# Fitting a nanobody to an acyl carrier protein

A glutamate projects from a helix of this Bacillales acyl carrier protein, an acidic side chain with leucine, methionine and valine for neighbors. The nanobody described here was modelled against that mixed surface. Every structure and outcome below came from computation, and no affinity was measured.

Target sequence: MSVKKQVCVLLSDQGCGVLPVDEIGEDMGLFEIGFDSLRYMEFIVLLEEHYGIQWPDDALEISSATKVKDMIGVLEGCL

Starting nanobody: QVQLVESGGGLVQAGGSLRLSCGASGTIFSLYIYGWYRQASGKQRELVASISPKDKTIYADSVKGRFTISRDNAKNTVYLQMNSLKPEDTAVYYCKALRLTDEPIYYYWGQGTQVTVSS

Residues are numbered sequentially along each chain, not by an antibody scheme. The glutamate, the target's Glu42, accepted a hydrogen bond from the nanobody's framework Tyr37. CDR1 and CDR2 lay along the same helix, while CDR3 reached toward the target's N-terminal helix and the loop after it. Each variant carried one nanobody mutation and was compared with the parent, the best design up to that point.

## CDR3 and the target's N-terminal region

Y107H replaced a CDR3 tyrosine that rested against the target's Gln14. The modelled interface improved, and this variant became the parent. Histidine kept that contact and added a hydrogen bond to the Gln14 backbone, although the binder's Leu100 lost touch with the target's Leu10. The smaller ring probably placed a polar atom where the loop could use it.

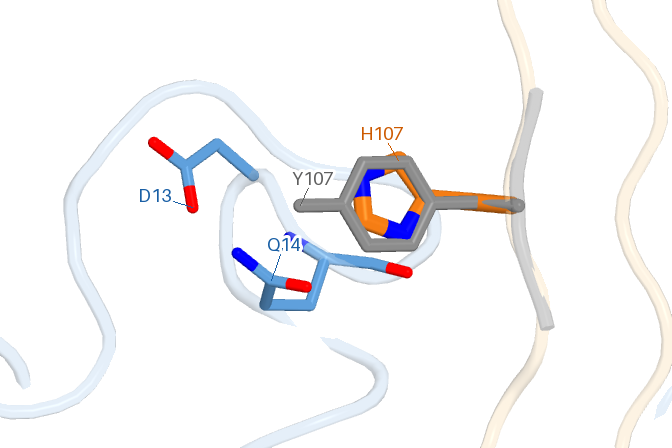
Y107H beside the target's Asp13 and Gln14, with the old side chain gray, the new one orange and target residues blue. The close-ups each come from a single predicted structure, whose polar contacts are dashed; the text goes by what most predictions agree on, which may be fewer bonds.

T101S removed a methyl group from a CDR3 threonine that made a backbone hydrogen bond with the target's Gln6. The mutation was predicted to weaken binding and was dropped. Serine preserved that bond, but the neighboring Asp102 lost its own to the target's His50. Threonine's branch may help hold the loop in shape.

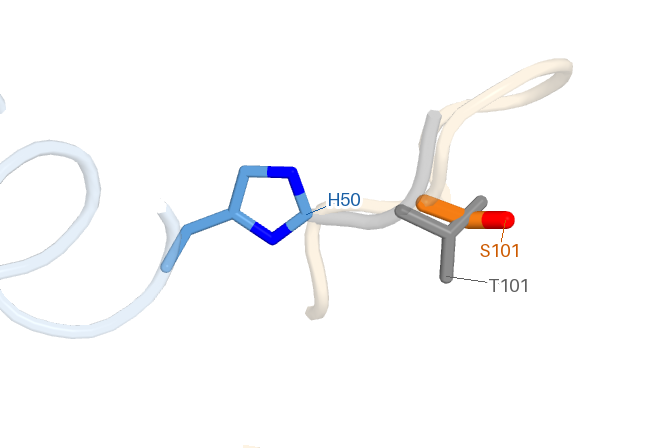
T101S shown with the target's His50.

## CDR2 along the acidic helix

S50N enlarged a CDR2 serine that only grazed the target's Glu42. It was predicted to be severely damaging. The complex could no longer be modelled reliably, so there were no new contacts to read, but the space may be too tight for an amide.

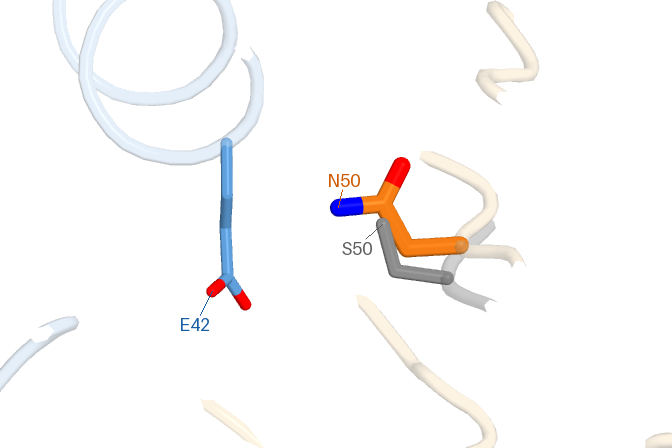
S50N next to the target's Glu42.

S52H put a ring in place of the serine that hydrogen-bonded to the target's Glu49. This variant was expected to be a much weaker binder, and its placement on the target was uncertain. Histidine can donate hydrogen bonds too, but perhaps not from a spot that suits a short hydroxyl side chain.

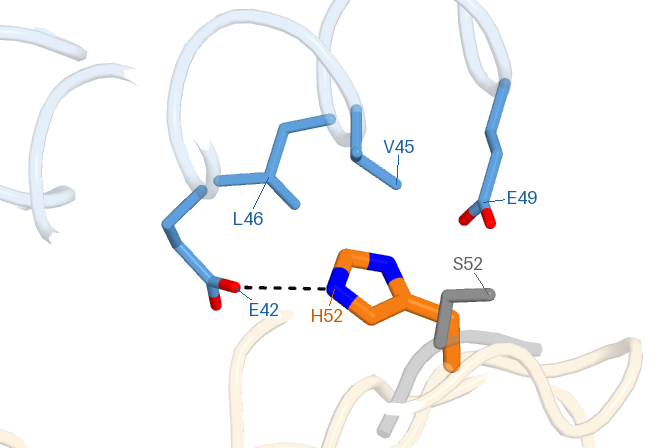
S52H among the target's Glu42, Val45, Leu46 and Glu49.

P53D swapped a CDR2 proline, in faint contact with the target's Glu49, for aspartate. The modelled interface deteriorated sharply, leaving no trustworthy binding geometry. Loss of proline's rigidity or repulsion from Glu49 could be responsible. None of these CDR2 mutations was kept.

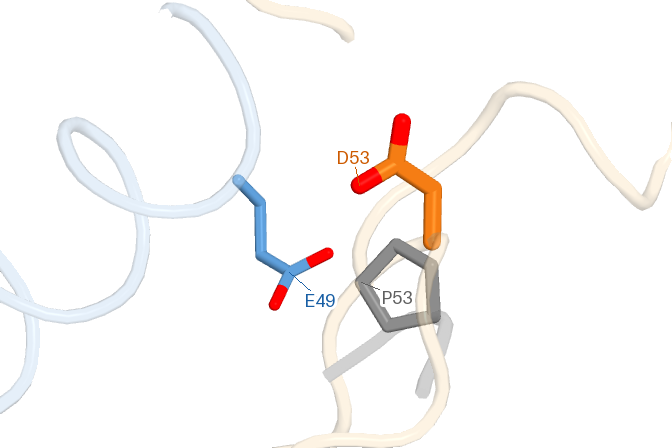
P53D near the target's Glu49.

## Side chains against the two helices

I33L rearranged the CDR1 side chain lying against the target's Glu42 and Leu46. It was predicted to be advantageous and joined Y107H in the parent. Leucine touched the same residues, so the contacts alone do not explain the gain. Moving the branch farther from the backbone may have given a snugger fit.

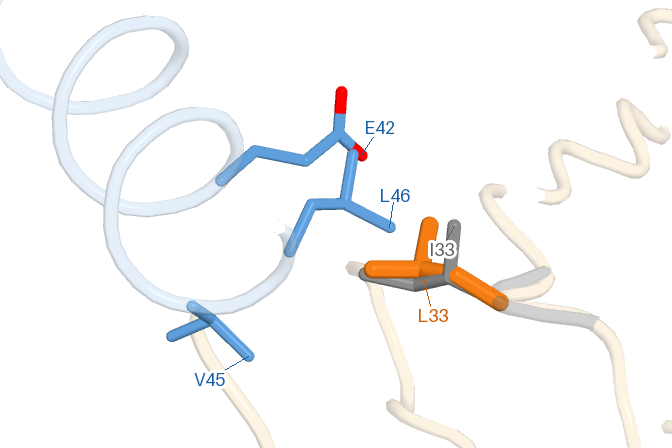
I33L facing the target's Glu42, Val45 and Leu46.

I105V shortened a CDR3 isoleucine that covered the target's Val9 and Leu10. The mutation was predicted to be tolerated, with no gain, and the parent stayed. Valine reached only Val9, and the binder's Leu98 and Leu100 slipped off the target's Leu46. Those losses apparently cost little.

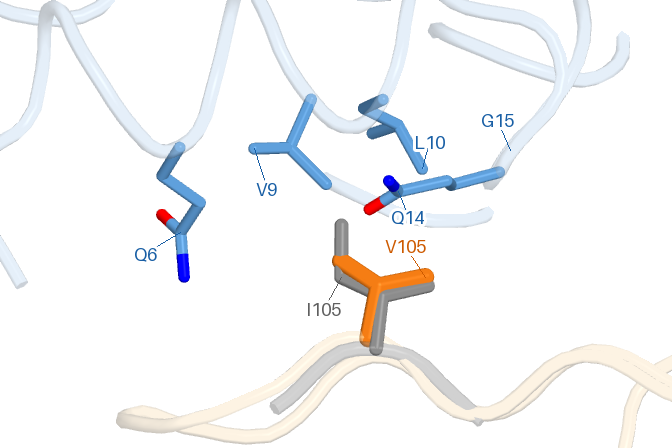
I105V with the target's Gln6, Val9, Leu10, Gln14 and Gly15.

K56R exchanged a CDR2 lysine, which leaned on the target's Val45, for arginine. Predicted binding was essentially unchanged, so lysine remained. Arginine kept the Val45 contact and formed a salt bridge with the target's Glu48. Such a pair may earn little where water competes for both charges.

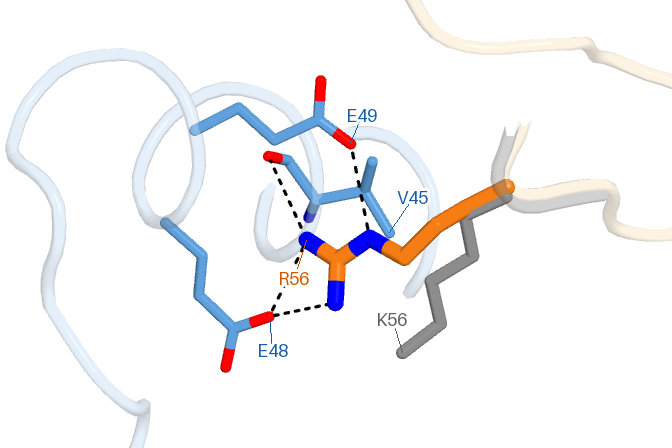
K56R alongside the target's Val45, Glu48 and Glu49.

## The CDR3 loop and the central patch

P104E altered a CDR3 proline that had no consistent contact with the target. It was predicted to strengthen binding and was carried forward. The glutamate itself merely brushed the target's Met1, but the binder's Asp102 gained a backbone-to-backbone hydrogen bond with Met1, while Glu103 eased away from it. Removing proline may have let the loop settle differently.

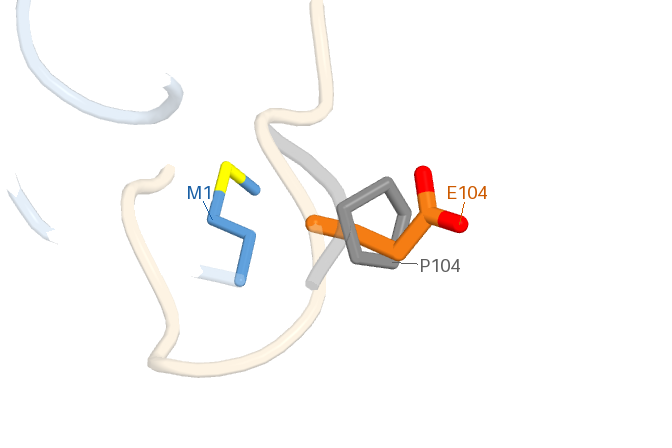
P104E near the target's Met1.

L98I changed the branching of a CDR3 leucine that touched the target's Gly15 and Leu46. The modelled interface was about as good as before, and leucine stayed. Isoleucine gave up Gly15 but held Leu46, suggesting that either hydrophobic shape could serve.

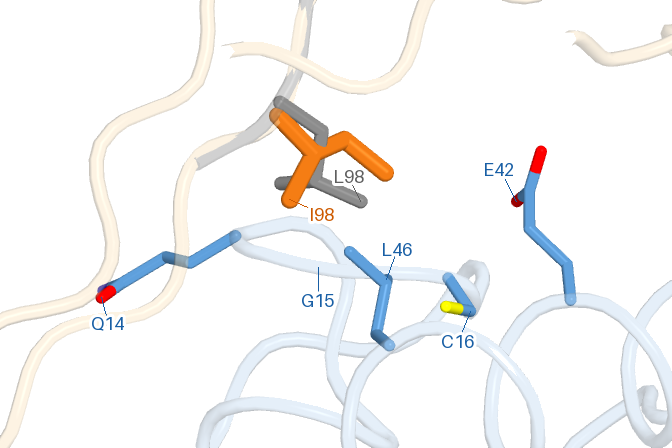
L98I amid the target's Gln14, Gly15, Cys16, Glu42 and Leu46.

D102N neutralized the CDR3 aspartate that hydrogen-bonded to the target's His50 and, through its backbone, to Met1. It was expected neither to help nor to hurt and was not adopted. Asparagine made both bonds, so the negative charge seemed dispensable.

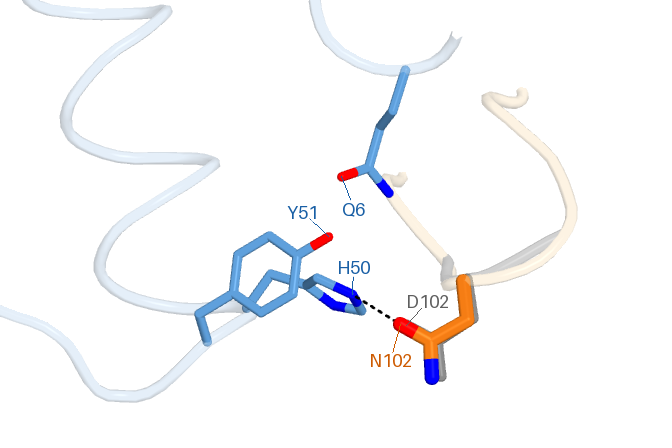
D102N with the target's Gln6, His50 and Tyr51.

L33Y brought an aromatic ring to the CDR1 position touching the target's Glu42 and Leu46. This variant was expected to be a weaker binder and was set aside. Tyrosine lay against the target's Val45 and Leu46 and hydrogen-bonded to their backbone. However, the binder's Ser50 lost a hydrogen bond it had by then formed with Glu42, and Leu100 left the target's Leu46 and Leu47. The ring's bulk probably displaced its neighbors.

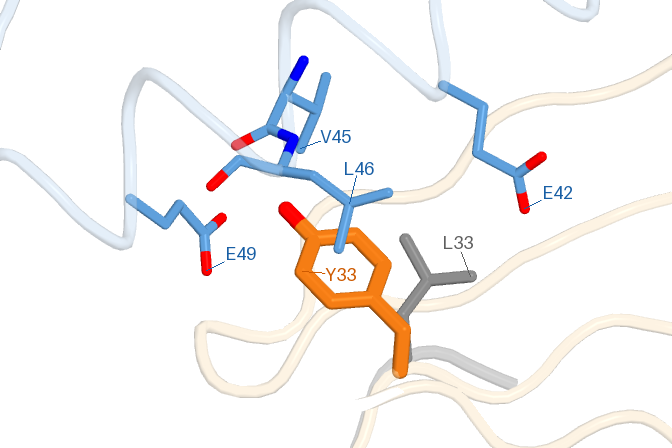
L33Y against the target's Glu42, Val45, Leu46 and Glu49.

## The edges of the interface

E103D shortened a CDR3 glutamate that only skimmed the target's Met1. It was predicted to be neutral, leaving the parent in place. Aspartate's contact was just as slight, so side-chain length probably mattered little here.

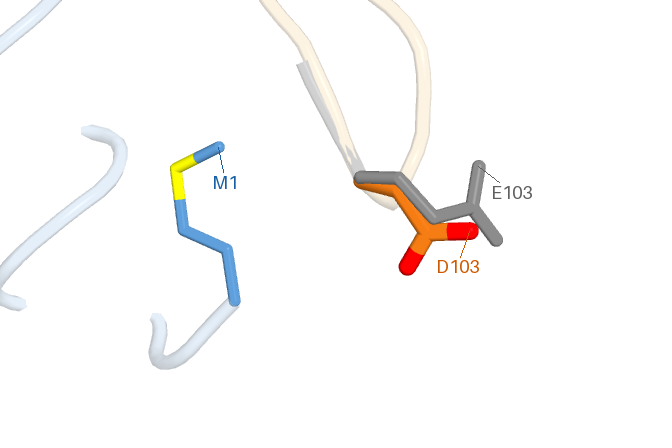
E103D beside the target's Met1.

Y59M replaced a CDR2 tyrosine at the fringe of the target's Leu38. The modelled interface held steady, and tyrosine was retained. Methionine was equally peripheral, which likely explains the indifference, although the binder's Ile58 picked up a contact with the target's Val45.

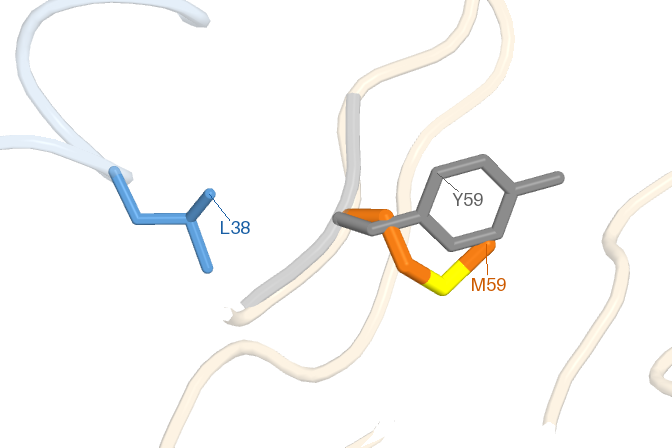
Y59M near the target's Leu38.

## Around the target's glutamates

L98E put an acid in place of the CDR3 leucine touching the target's Gly15 and Leu46. It was expected to hurt badly and was discarded. Glutamate still reached Leu46 but sat close to the like-charged Glu42. The binder's Ser50 and Leu47 both lost hold of Glu42, and its Arg45 lost a backbone hydrogen bond with the target's Arg39. Repulsion plausibly unsettled the region, despite a new salt bridge from Lys56 to the target's Glu48.

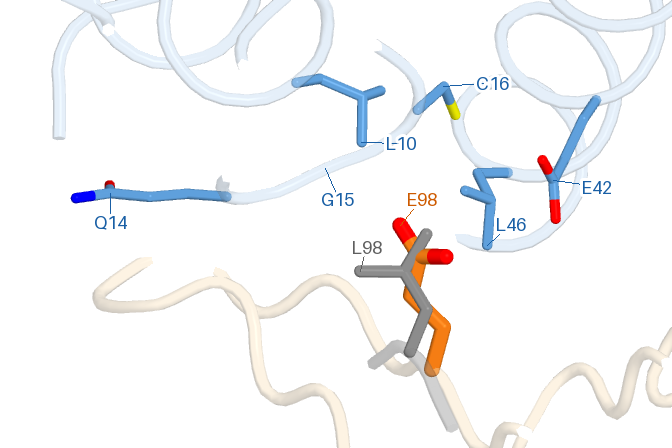
L98E surrounded by the target's Leu10, Gln14, Gly15, Cys16, Glu42 and Leu46.

S50R offered a positive charge in place of the CDR2 serine hydrogen-bonded to the target's Glu42. It was predicted to weaken binding drastically, and serine stayed. No dependable model of the complex emerged. Since asparagine had also fared poorly here, lack of room seems likelier than a problem with charge.

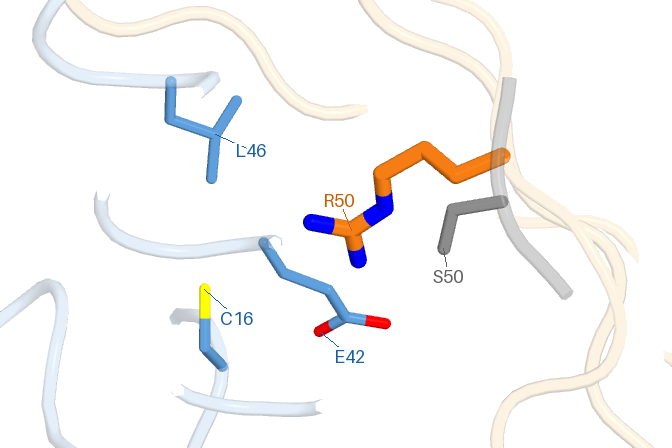
S50R with the target's Cys16, Glu42 and Leu46.

K54P replaced a CDR2 lysine that lay against the target's Glu49 and made a backbone hydrogen bond with it. The modelled interface deteriorated greatly, and the mutation was rejected. Proline hardly reached Glu49, and the binder's Ser50 and Leu100 lost the target's Glu42 and Leu46, respectively, although Lys56 paired with Glu48. Proline has no backbone NH to donate and may also have bent the loop.

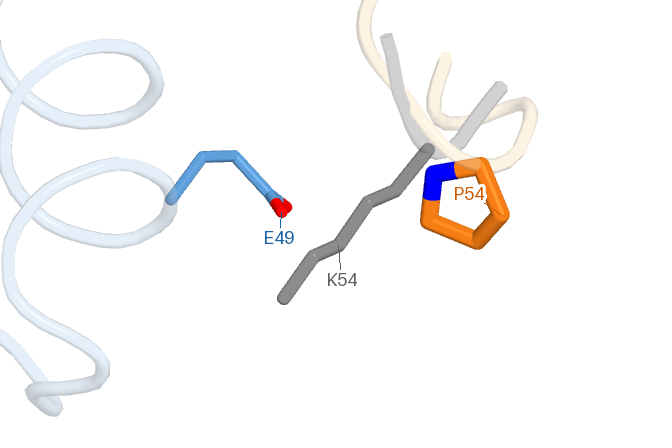
K54P next to the target's Glu49.

## The N-terminal helix

I105V was tried again, now in the parent carrying P104E, where the isoleucine still covered the target's Val9 and Leu10. It was predicted to be tolerated but no better, so isoleucine remained. This time valine touched both residues. The binder's Leu100 gained the target's Leu10, while it and Leu98 again left Leu46, suggesting a roughly even trade in packing.

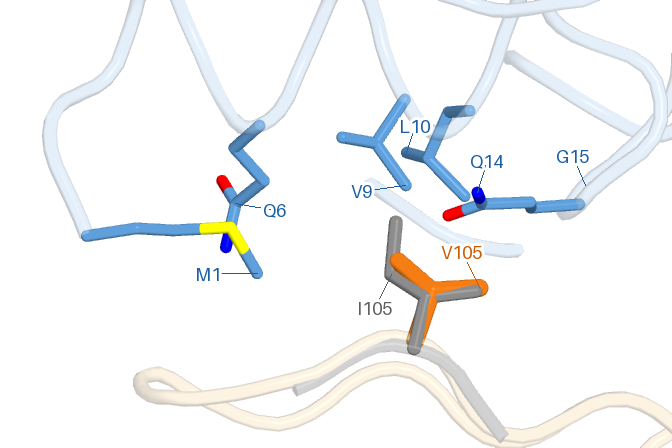
I105V with the target's Met1, Gln6, Val9, Leu10, Gln14 and Gly15.

## What this target wants

The best design combined Y107H, I33L and P104E. Its interface was modelled with confidence, and it was expected to be a much stronger binder than the starting nanobody.

Final nanobody: QVQLVESGGGLVQAGGSLRLSCGASGTIFSLYLYGWYRQASGKQRELVASISPKDKTIYADSVKGRFTISRDNAKNTVYLQMNSLKPEDTAVYYCKALRLTDEEIYHYWGQGTQVTVSS

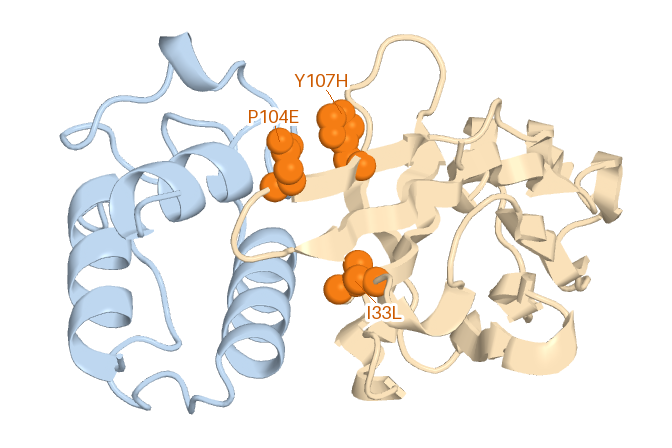
The final complex, with the target pale blue, the binder pale orange and side chains that differ from the start as orange spheres.

The predictions favored medium-sized aliphatic side chains around the target's Leu46: leucine at binder position 33 and leucine or isoleucine at 98, with Leu100 alongside. Isoleucine or valine at 105 suited the target's Val9 and Leu10. The binder's Leu47 and Ile58 covered the target's Leu38, though neither was varied.

For the target's glutamates, the models favored neutral hydrogen-bond donors and a close fit. The binder's Tyr37 and small Ser50 met Glu42, while Ser52 and Lys54 met Glu49. In CDR3, the preferred residues were histidine at 107 for the target's Gln14 backbone, threonine over serine at 101, and glutamate over proline at 104. Binder positions 56, 59, 102 and 103 each accepted the substitution tried, without benefit.

The predictions argued against larger side chains at binder positions 50 and 52, tyrosine at 33, proline at 54, and acids at 53 or 98, close to the target's own negative charges.